Minibinder mutations against a bacterial methylated-DNA--[protein]-cysteine S-methyltransferase

The starting design is a 78-residue minibinder that lays its first and third helices against a bacterial methylated-DNA--[protein]-cysteine S-methyltransferase, a DNA repair protein. Nothing here is measured: all structures and outcomes are computed predictions.

Target sequence: MSAPLYTQDYQSPLGSMLLAATDTHLVGLWFYRQRYFASKVDLKQCIVASNDVLKKTQTWLDAYFAGHEIARPPLALQGSPFGVQVWQMLTTVPYGSTITYKALAICLGLKPSCARAVGNAVGHNPLAVIVPCHRVVGASGLGGYAGGLDRKRALLRHEGAVLRPGVFL

Starting binder sequence: NEESDEEDKKALKLIIKLFRKVVKLKMKNKSVEYSKEDFKVLLKKLKEFLKEFKGNKDLVNVIKFLMKPFEKEKKELD

A model of the two together, with the target as the first chain:
């Protein structure tokens, strides 16, 4: 028997989000209508109710959008072993900083030519914002974002990220 | 020289491997302890690598990324 998942909506400045958590860990955080929304979660079996993890997540999101760093709730990264490794590494990219897909591949112990595979895993991030896939960019452009490039730009500008000229144009 | 470049690339790969291990431990909510001397040595070595590998944009991006946590700690150690 798997533990139940609890869900709550969150109204962010960049649109509504869905939060999903067990009693102990956050397992999902998505912008509504994003690519891969609630993948690998059966929403029909979720309980629409708050819990301590969801409250901590809402507090974290409030702080994030107010420009403050606070401790994250515990995260459970669910996916392939490769995906989990990528998402774990993303948590180390600081607020206001970026990393390229090639540099991320090298940090994972992979060849720079693996940047495409790394980018695919980055795009399947189950925890938008709190696992900061928006901080991964290409050498000459923004790259992709499951929540849409307008949201990616807004998140990076919110954080004061320094990007090469032309990336925001 | 090529032999020195290959030894330094191996050393950088070891630093990256250690960094990945620290990331895994922190995701399990476990403490990671360090000494002030260790951080200063690692930051100095990364700065040396930055000069040595300045022609390799991918490695420069990696080295700069690895240095960010140590630059914060260096500020506190000085």
């Amino acid at each position: 028997m798997s533990a139940p998942l609890y869900t709550q909506d969150y109204q962010s400045p960049l649109g509504s989000m869905l939060l999903a958590a067990t009693d102990t860990h956050l397992v999902g955080l998505w912008f509504y209508r994003q690519r891969y929304f609630a993948s690998k979660v059966d929403l029909k079996q979720c309980i629409v109710a708050s819990n301590d993890v969801l409250k901590k997540t809402q507090t974290w999101l409030d702080a994030y959008f107010a420009g403050h760093e606070i401790a994250r709730p515990p995260l459970a990264l669910q996916g392939s072993p490769f995906g989990v490794q990528v998402w774990q590494m993303l948590t180390t990219v600081p607020y206001g900083s970026t990393i390229t897909y090639k540099a991320l591949a090298i940090c994972l112990g992979l060849k720079p030519s693996c940047a495409r595979a790394v980018g695919n895993a980055v795009g399947h991030n189950p925890l938008a914002v709190i696992v900061p896939c928006h901080r991964v960019v290409g050498a000459s452009g923004l790259g992709g974002y499951a929540g849409g490039l307008d949201r990616k730009r807004a998140l990076l500008r919110h954080e004061g990220a320094v990007l090469r000229p032309g990336v925001f144009l | 020289n090529e032999e020195s470049d290959e030894e330094d690339k191996k050393a950088l790969k070891l630093i990256i491997k250690l960094f990945r291990k620290v990331v895994k431990l922190k995701m399990k909510n476990k403490s990671v302890e360090y000494s002030k001397e260790d951080f200063k040595v690692l930051l100095k070595k990364l700065k040396e690598f930055l000069k040595e590998f300045k022609g390799n944009k991918d490695l420069v991006n990696v080295i700069k990324f690895l240095m960010k946590p140590f630059e914060k700690e260096k500020k506190e150690l000085d």

On binder helix 1, Ile16, Phe19, Arg20, Val23 and Met27 cover a target surface that includes Gln88, Met89, Thr92 and Cys107. On helix 3, Asp58, Val62, Phe65 and Lys68 run from the target's Lys102 to its Pro94. All mutations are in the binder, and each candidate is compared with the baseline, the best design so far.

The first candidate is F65L, in helix 3, where the phenylalanine rests on the target's Thr92, Val93, Ile99 and Cys107. It ranks far higher and becomes the baseline. The leucine keeps only Ile99, and the binder shifts, bringing its Phe19 onto the target's Cys107. A smaller hydrophobic side chain may let the helices settle better.

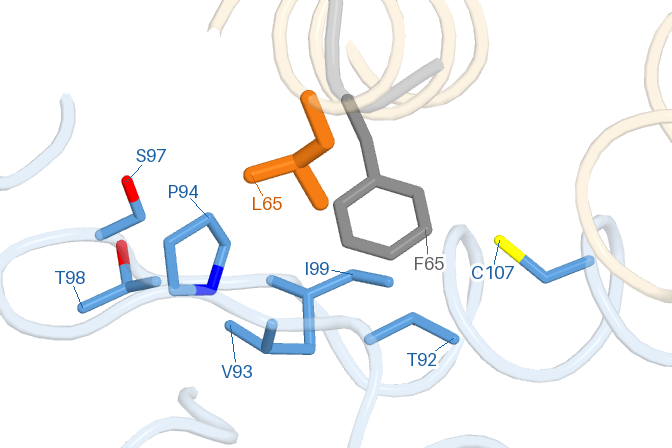
F65L near target Thr92, Val93, Ile99 and Cys107, with the old side chain gray, the new one orange and the target's residues blue. Only one of the repeated predictions is pictured each time, with dashes for its possible hydrogen bonds; the text counts only contacts that most of the models share.

N29Y+D58T+N61T replaces three hydrogen-bonding residues. Loop residue Asn29 bonds to the target's Arg72, Asp58 to its Thr100, and Asn61 to its backbone at Thr98 and Thr100. Asp58 also forms a salt bridge with target Arg164. Predicted binding is greatly reduced, with no reliable placement of the binder. Losing this polar network is a plausible cause, though no single mutation can be blamed.

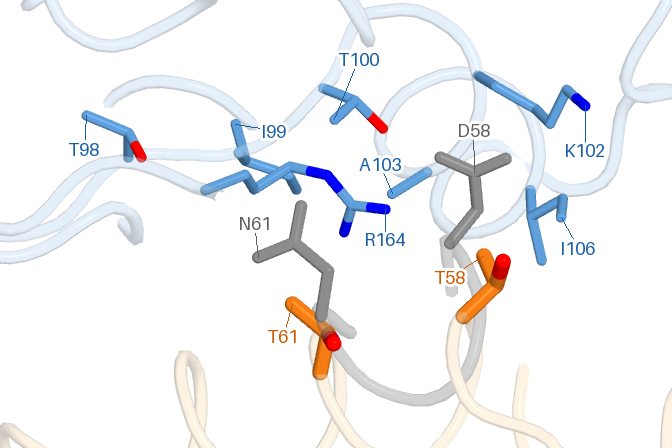
D58T and N61T beside target Thr98, Thr100 and Arg164.

D58T+N61E changes the same helix 3 pair facing the target's Thr100. It ranks lower. Glu61 still hydrogen-bonds to Thr100, but Thr58 only leans on the target's Lys102, Ala103 and Ile106. Neither pairs with Arg164, so the missing salt bridge may explain the drop.

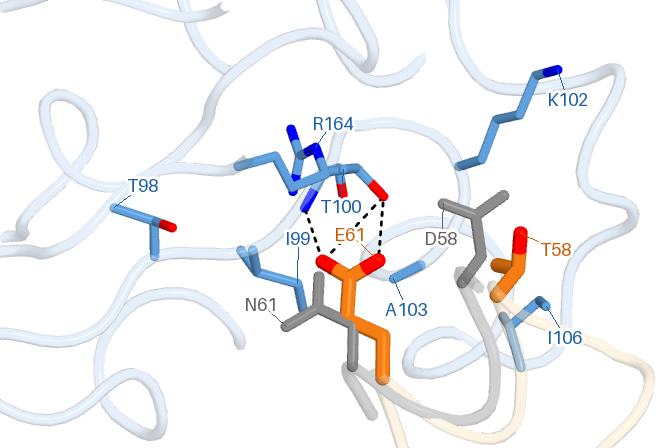
D58T and N61E with target Thr100, Lys102 and Arg164.

V23I+N61H+L65V touches both helices. Val23 sits on the target's Gln88, Met89 and Thr92, Asn61 bonds to its backbone, and Leu65 meets its Ile99. This candidate ranks far lower and has no dependable pose. Added bulk at 23 or 61, or shorter reach at 65, could each disturb the fit.

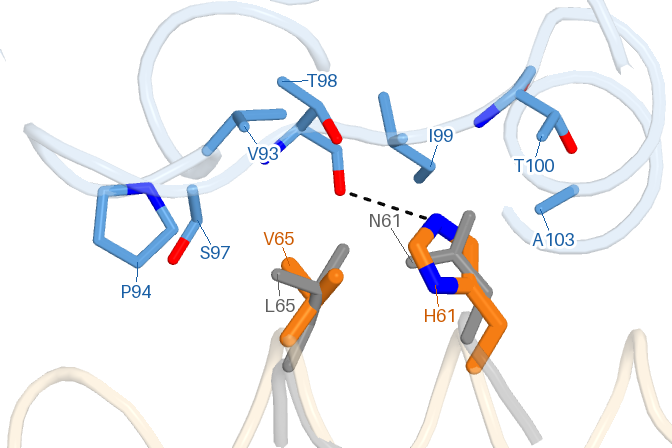
N61H and L65V near target Ile99 and Thr100.

K26L+K57S removes two lysines. Lys26 in helix 1 lies against the target's Thr91 and bonds through its own backbone to Arg72, while Lys57 in helix 3 lies along target Arg164. Predicted binding falls sharply, and the binder's position becomes uncertain. Such modest contacts do not readily explain the loss.

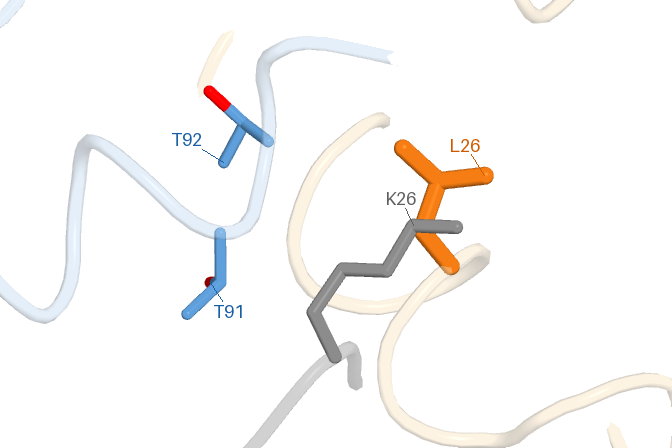
K26L, laid onto the earlier design's pose, beside target Thr91 and Thr92.

V62A trims a helix 3 valine nestled against the target's Ala103, Ile106 and Cys107. It ranks far lower, with no convincing complex. This baseline seems to depend on the valine's nonpolar contact.

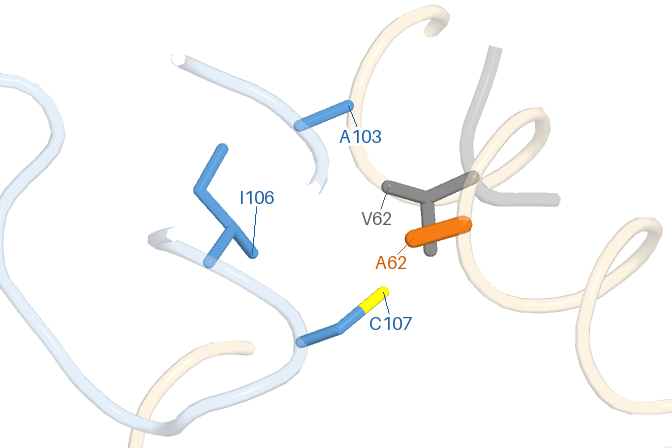
V62A facing target Ala103, Ile106 and Cys107.

K26Y puts an aromatic ring in place of the lysine beside the target's Thr91. Predicted binding is much reduced, again without a reliable pose. Since leucine also appears in a poor candidate, this position may prefer a flexible, charged side chain.

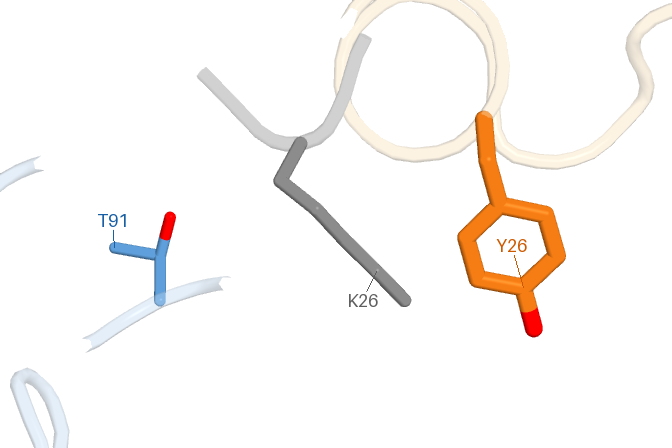
K26Y, laid onto the earlier design's pose, next to target Thr91.

K57L+N61G replaces the lysine along the target's Arg164 and the asparagine bonded to its backbone. The pair ranks far lower, and the binder cannot be placed with confidence. Glycine has no side chain for those bonds and tends to destabilize helices, though K57L may contribute too.

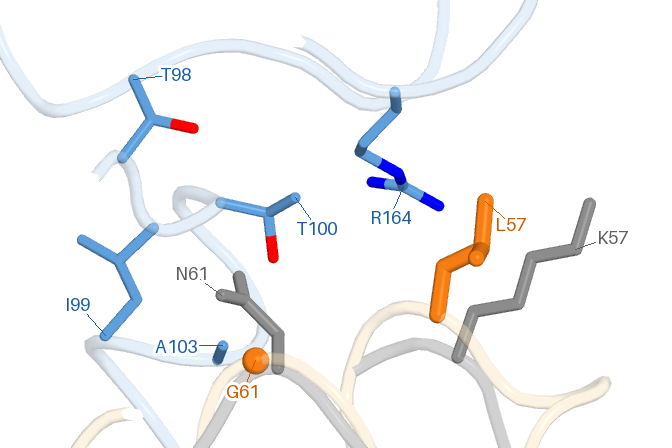
K57L and N61G near target Thr98, Thr100 and Arg164.

E3N+N61E+P69V changes Asn61 again, along with Glu3 and Pro69, neither of which steadily touches the target. Predicted binding is improved, and all three mutations enter the baseline. Glu61 hydrogen-bonds to the target's Thr100 and forms a salt bridge with Arg164, Val69 grazes its Thr92, and Asn3 stays clear. Glutamate may pay off here because Asp58 is retained, but removing a proline from helix 3 could also help.

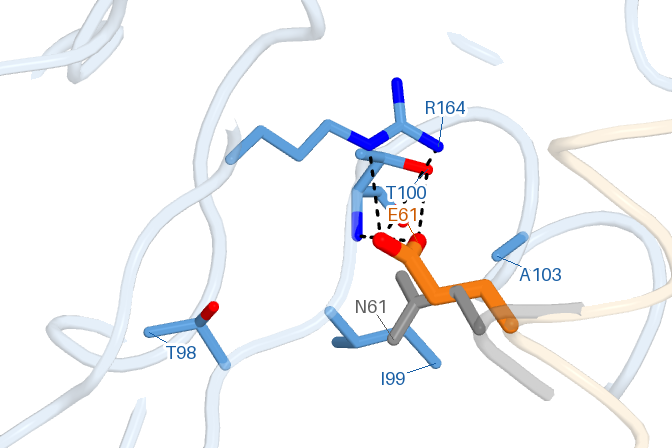
N61E with target Thr100, Ala103 and Arg164.

M27F+V62A alters the helix 1 methionine lying on the target's Leu77, Gln88 and Thr91, and again shortens the valine on its Ala103, Ile106 and Cys107. This pair ranks higher and is carried forward. Phe27 keeps the methionine's partners and also reaches target Leu75, while Ala62 loses Cys107. The ring's wider hydrophobic coverage may offset the smaller residue. However, the baseline has changed since V62A was tried alone, so Phe27 cannot take sole credit.

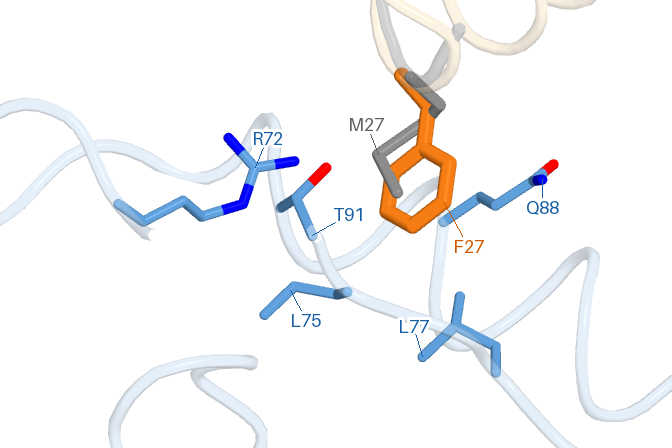
M27F against target Leu75, Leu77, Gln88 and Thr91.

K68T shortens a helix 3 lysine that rests on the target's Pro94 and hydrogen-bonds to its Ser97. Predicted binding is essentially unchanged, and the baseline stands. Threonine loses the bond and only brushes Pro94, suggesting that these loop contacts add little.

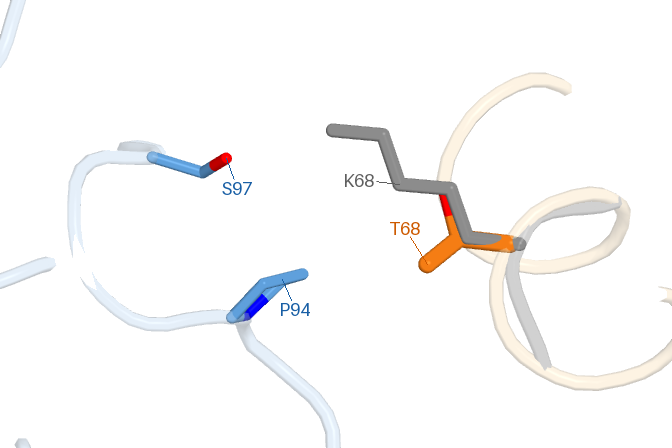
K68T beside target Pro94 and Ser97.

F19R+D58Q+A62F replaces Phe19 on the target's Met89, Asp58 at its Thr100 and Arg164, and Ala62 against its Ala103 and Ile106. The result ranks far lower, with no trustworthy pose. It puts a charge on a nonpolar patch, neutralizes a salt bridge partner and may crowd a tight space, any of which could be costly.

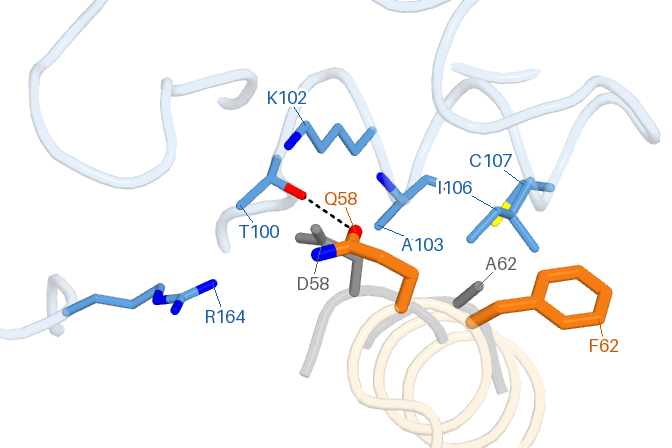
D58Q and A62F near target Ala103, Ile106 and Arg164.

L59W+K68L changes the helix 3 leucine touching the target's Ile106 and the lysine at its Pro94 and Ser97. The ranking hardly moves, so neither is kept. Trp59 still meets Ile106, and Leu68 keeps Pro94 without the hydrogen bond. Both positions appear tolerant.

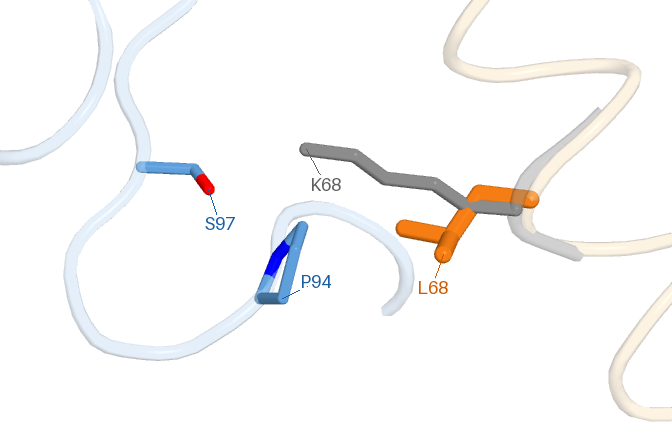
K68L beside target Pro94 and Ser97.

L59I+K64R makes conservative swaps at the leucine on target Ile106 and at a helix 3 lysine with no steady contact. It ranks level with the baseline, which stays. Ile59 only skims Ile106 and Arg64 finds no partner, so little seems to depend on either.

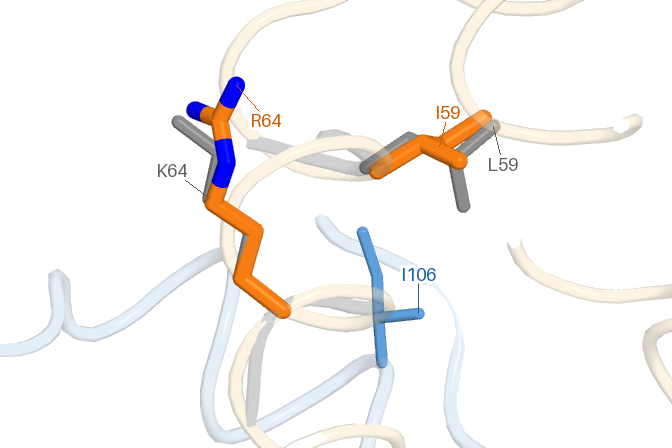
L59I and K64R, with target Ile106.

N29G removes a loop side chain that by now has no lasting contact with the target. Predicted binding is about the same, and the mutation is not adopted. Glycine makes no contact either, and the earlier bonds to target Arg72 appear unnecessary in this baseline.

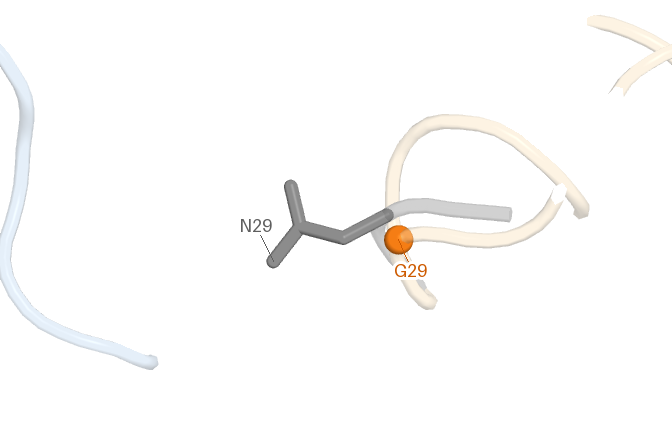
N29G, with no target residue close enough to be drawn.

L66M+E76K changes a helix 3 leucine that grazes the target's Cys107 and a glutamate with no steady contact. It ranks much like the baseline and is set aside. Neither new residue holds onto the target, which probably explains the lack of effect.

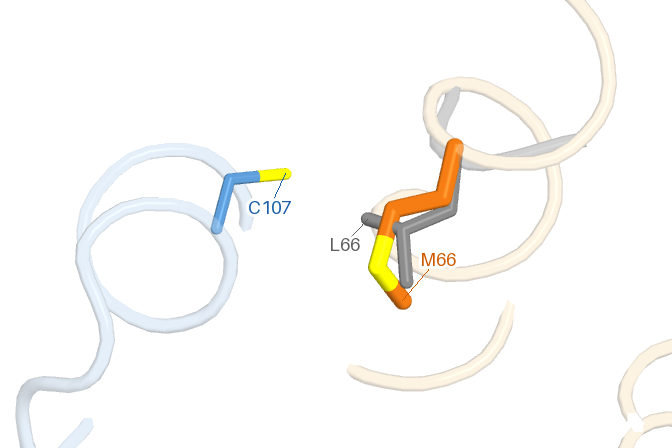
L66M near target Cys107.

F19R on its own replaces the helix 1 ring resting on the target's Met89. Predicted binding is greatly reduced. The arginine still touches Met89 and adds a hydrogen bond to target Thr92, but across the interface the binder's Asp58 loses its bonds to Thr100 and Arg164. The likely reading is that a charge suits this nonpolar patch poorly and unsettles the wider fit.

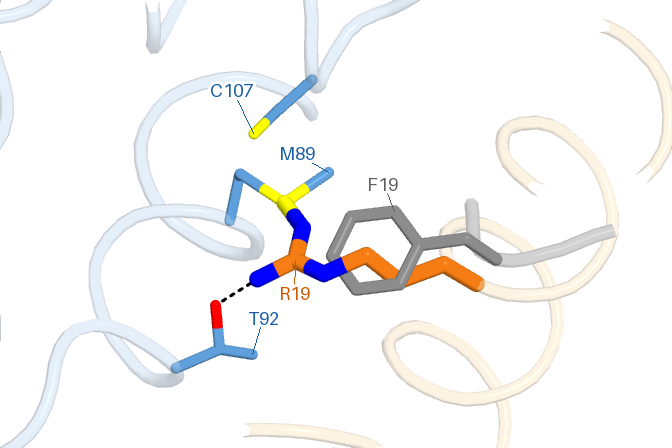
F19R with target Met89, Thr92 and Cys107.

The best design overall is the M27F+V62A candidate, which carries E3N+M27F+N61E+V62A+F65L+P69V. It ranks far higher than the start and has a confidently predicted interface.

Final binder sequence: NENSDEEDKKALKLIIKLFRKVVKLKFKNKSVEYSKEDFKVLLKKLKEFLKEFKGNKDLVEAIKLLMKVFEKEKKELD

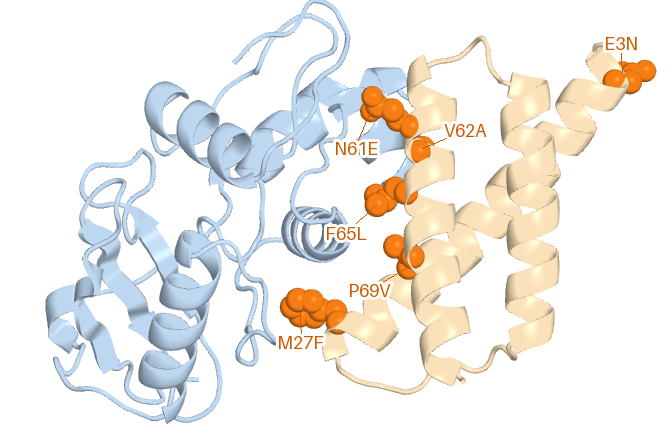
The whole final complex, with the target pale blue, the binder pale orange and side chains that differ from the start as orange spheres.

The predictions favor a binder with broad hydrophobic contact and an acidic patch. On helix 1, that means Phe19 on the target's Met89, Val23 near its Gln88 and Thr92, and Phe27 reaching its Leu75 and Leu77, while binder Ile16 and Arg20 cover the area around target Cys107. On helix 3, they favor leucine over phenylalanine at 65, a small nonpolar residue at 62, and Asp58 with Glu61 facing the target's Thr100 and Arg164. Alanine at 62 is supported only alongside the other final mutations.

Binder positions 59, 64, 66, 68 and 76 tolerate the changes tried, as does glycine at 29 in the final design. The predictions argue against arginine at 19 and tyrosine at 26. Less certainly, because these changes come only in combination, they also discourage removing the acid at 58, replacing Lys57 or placing a bulky ring at 62.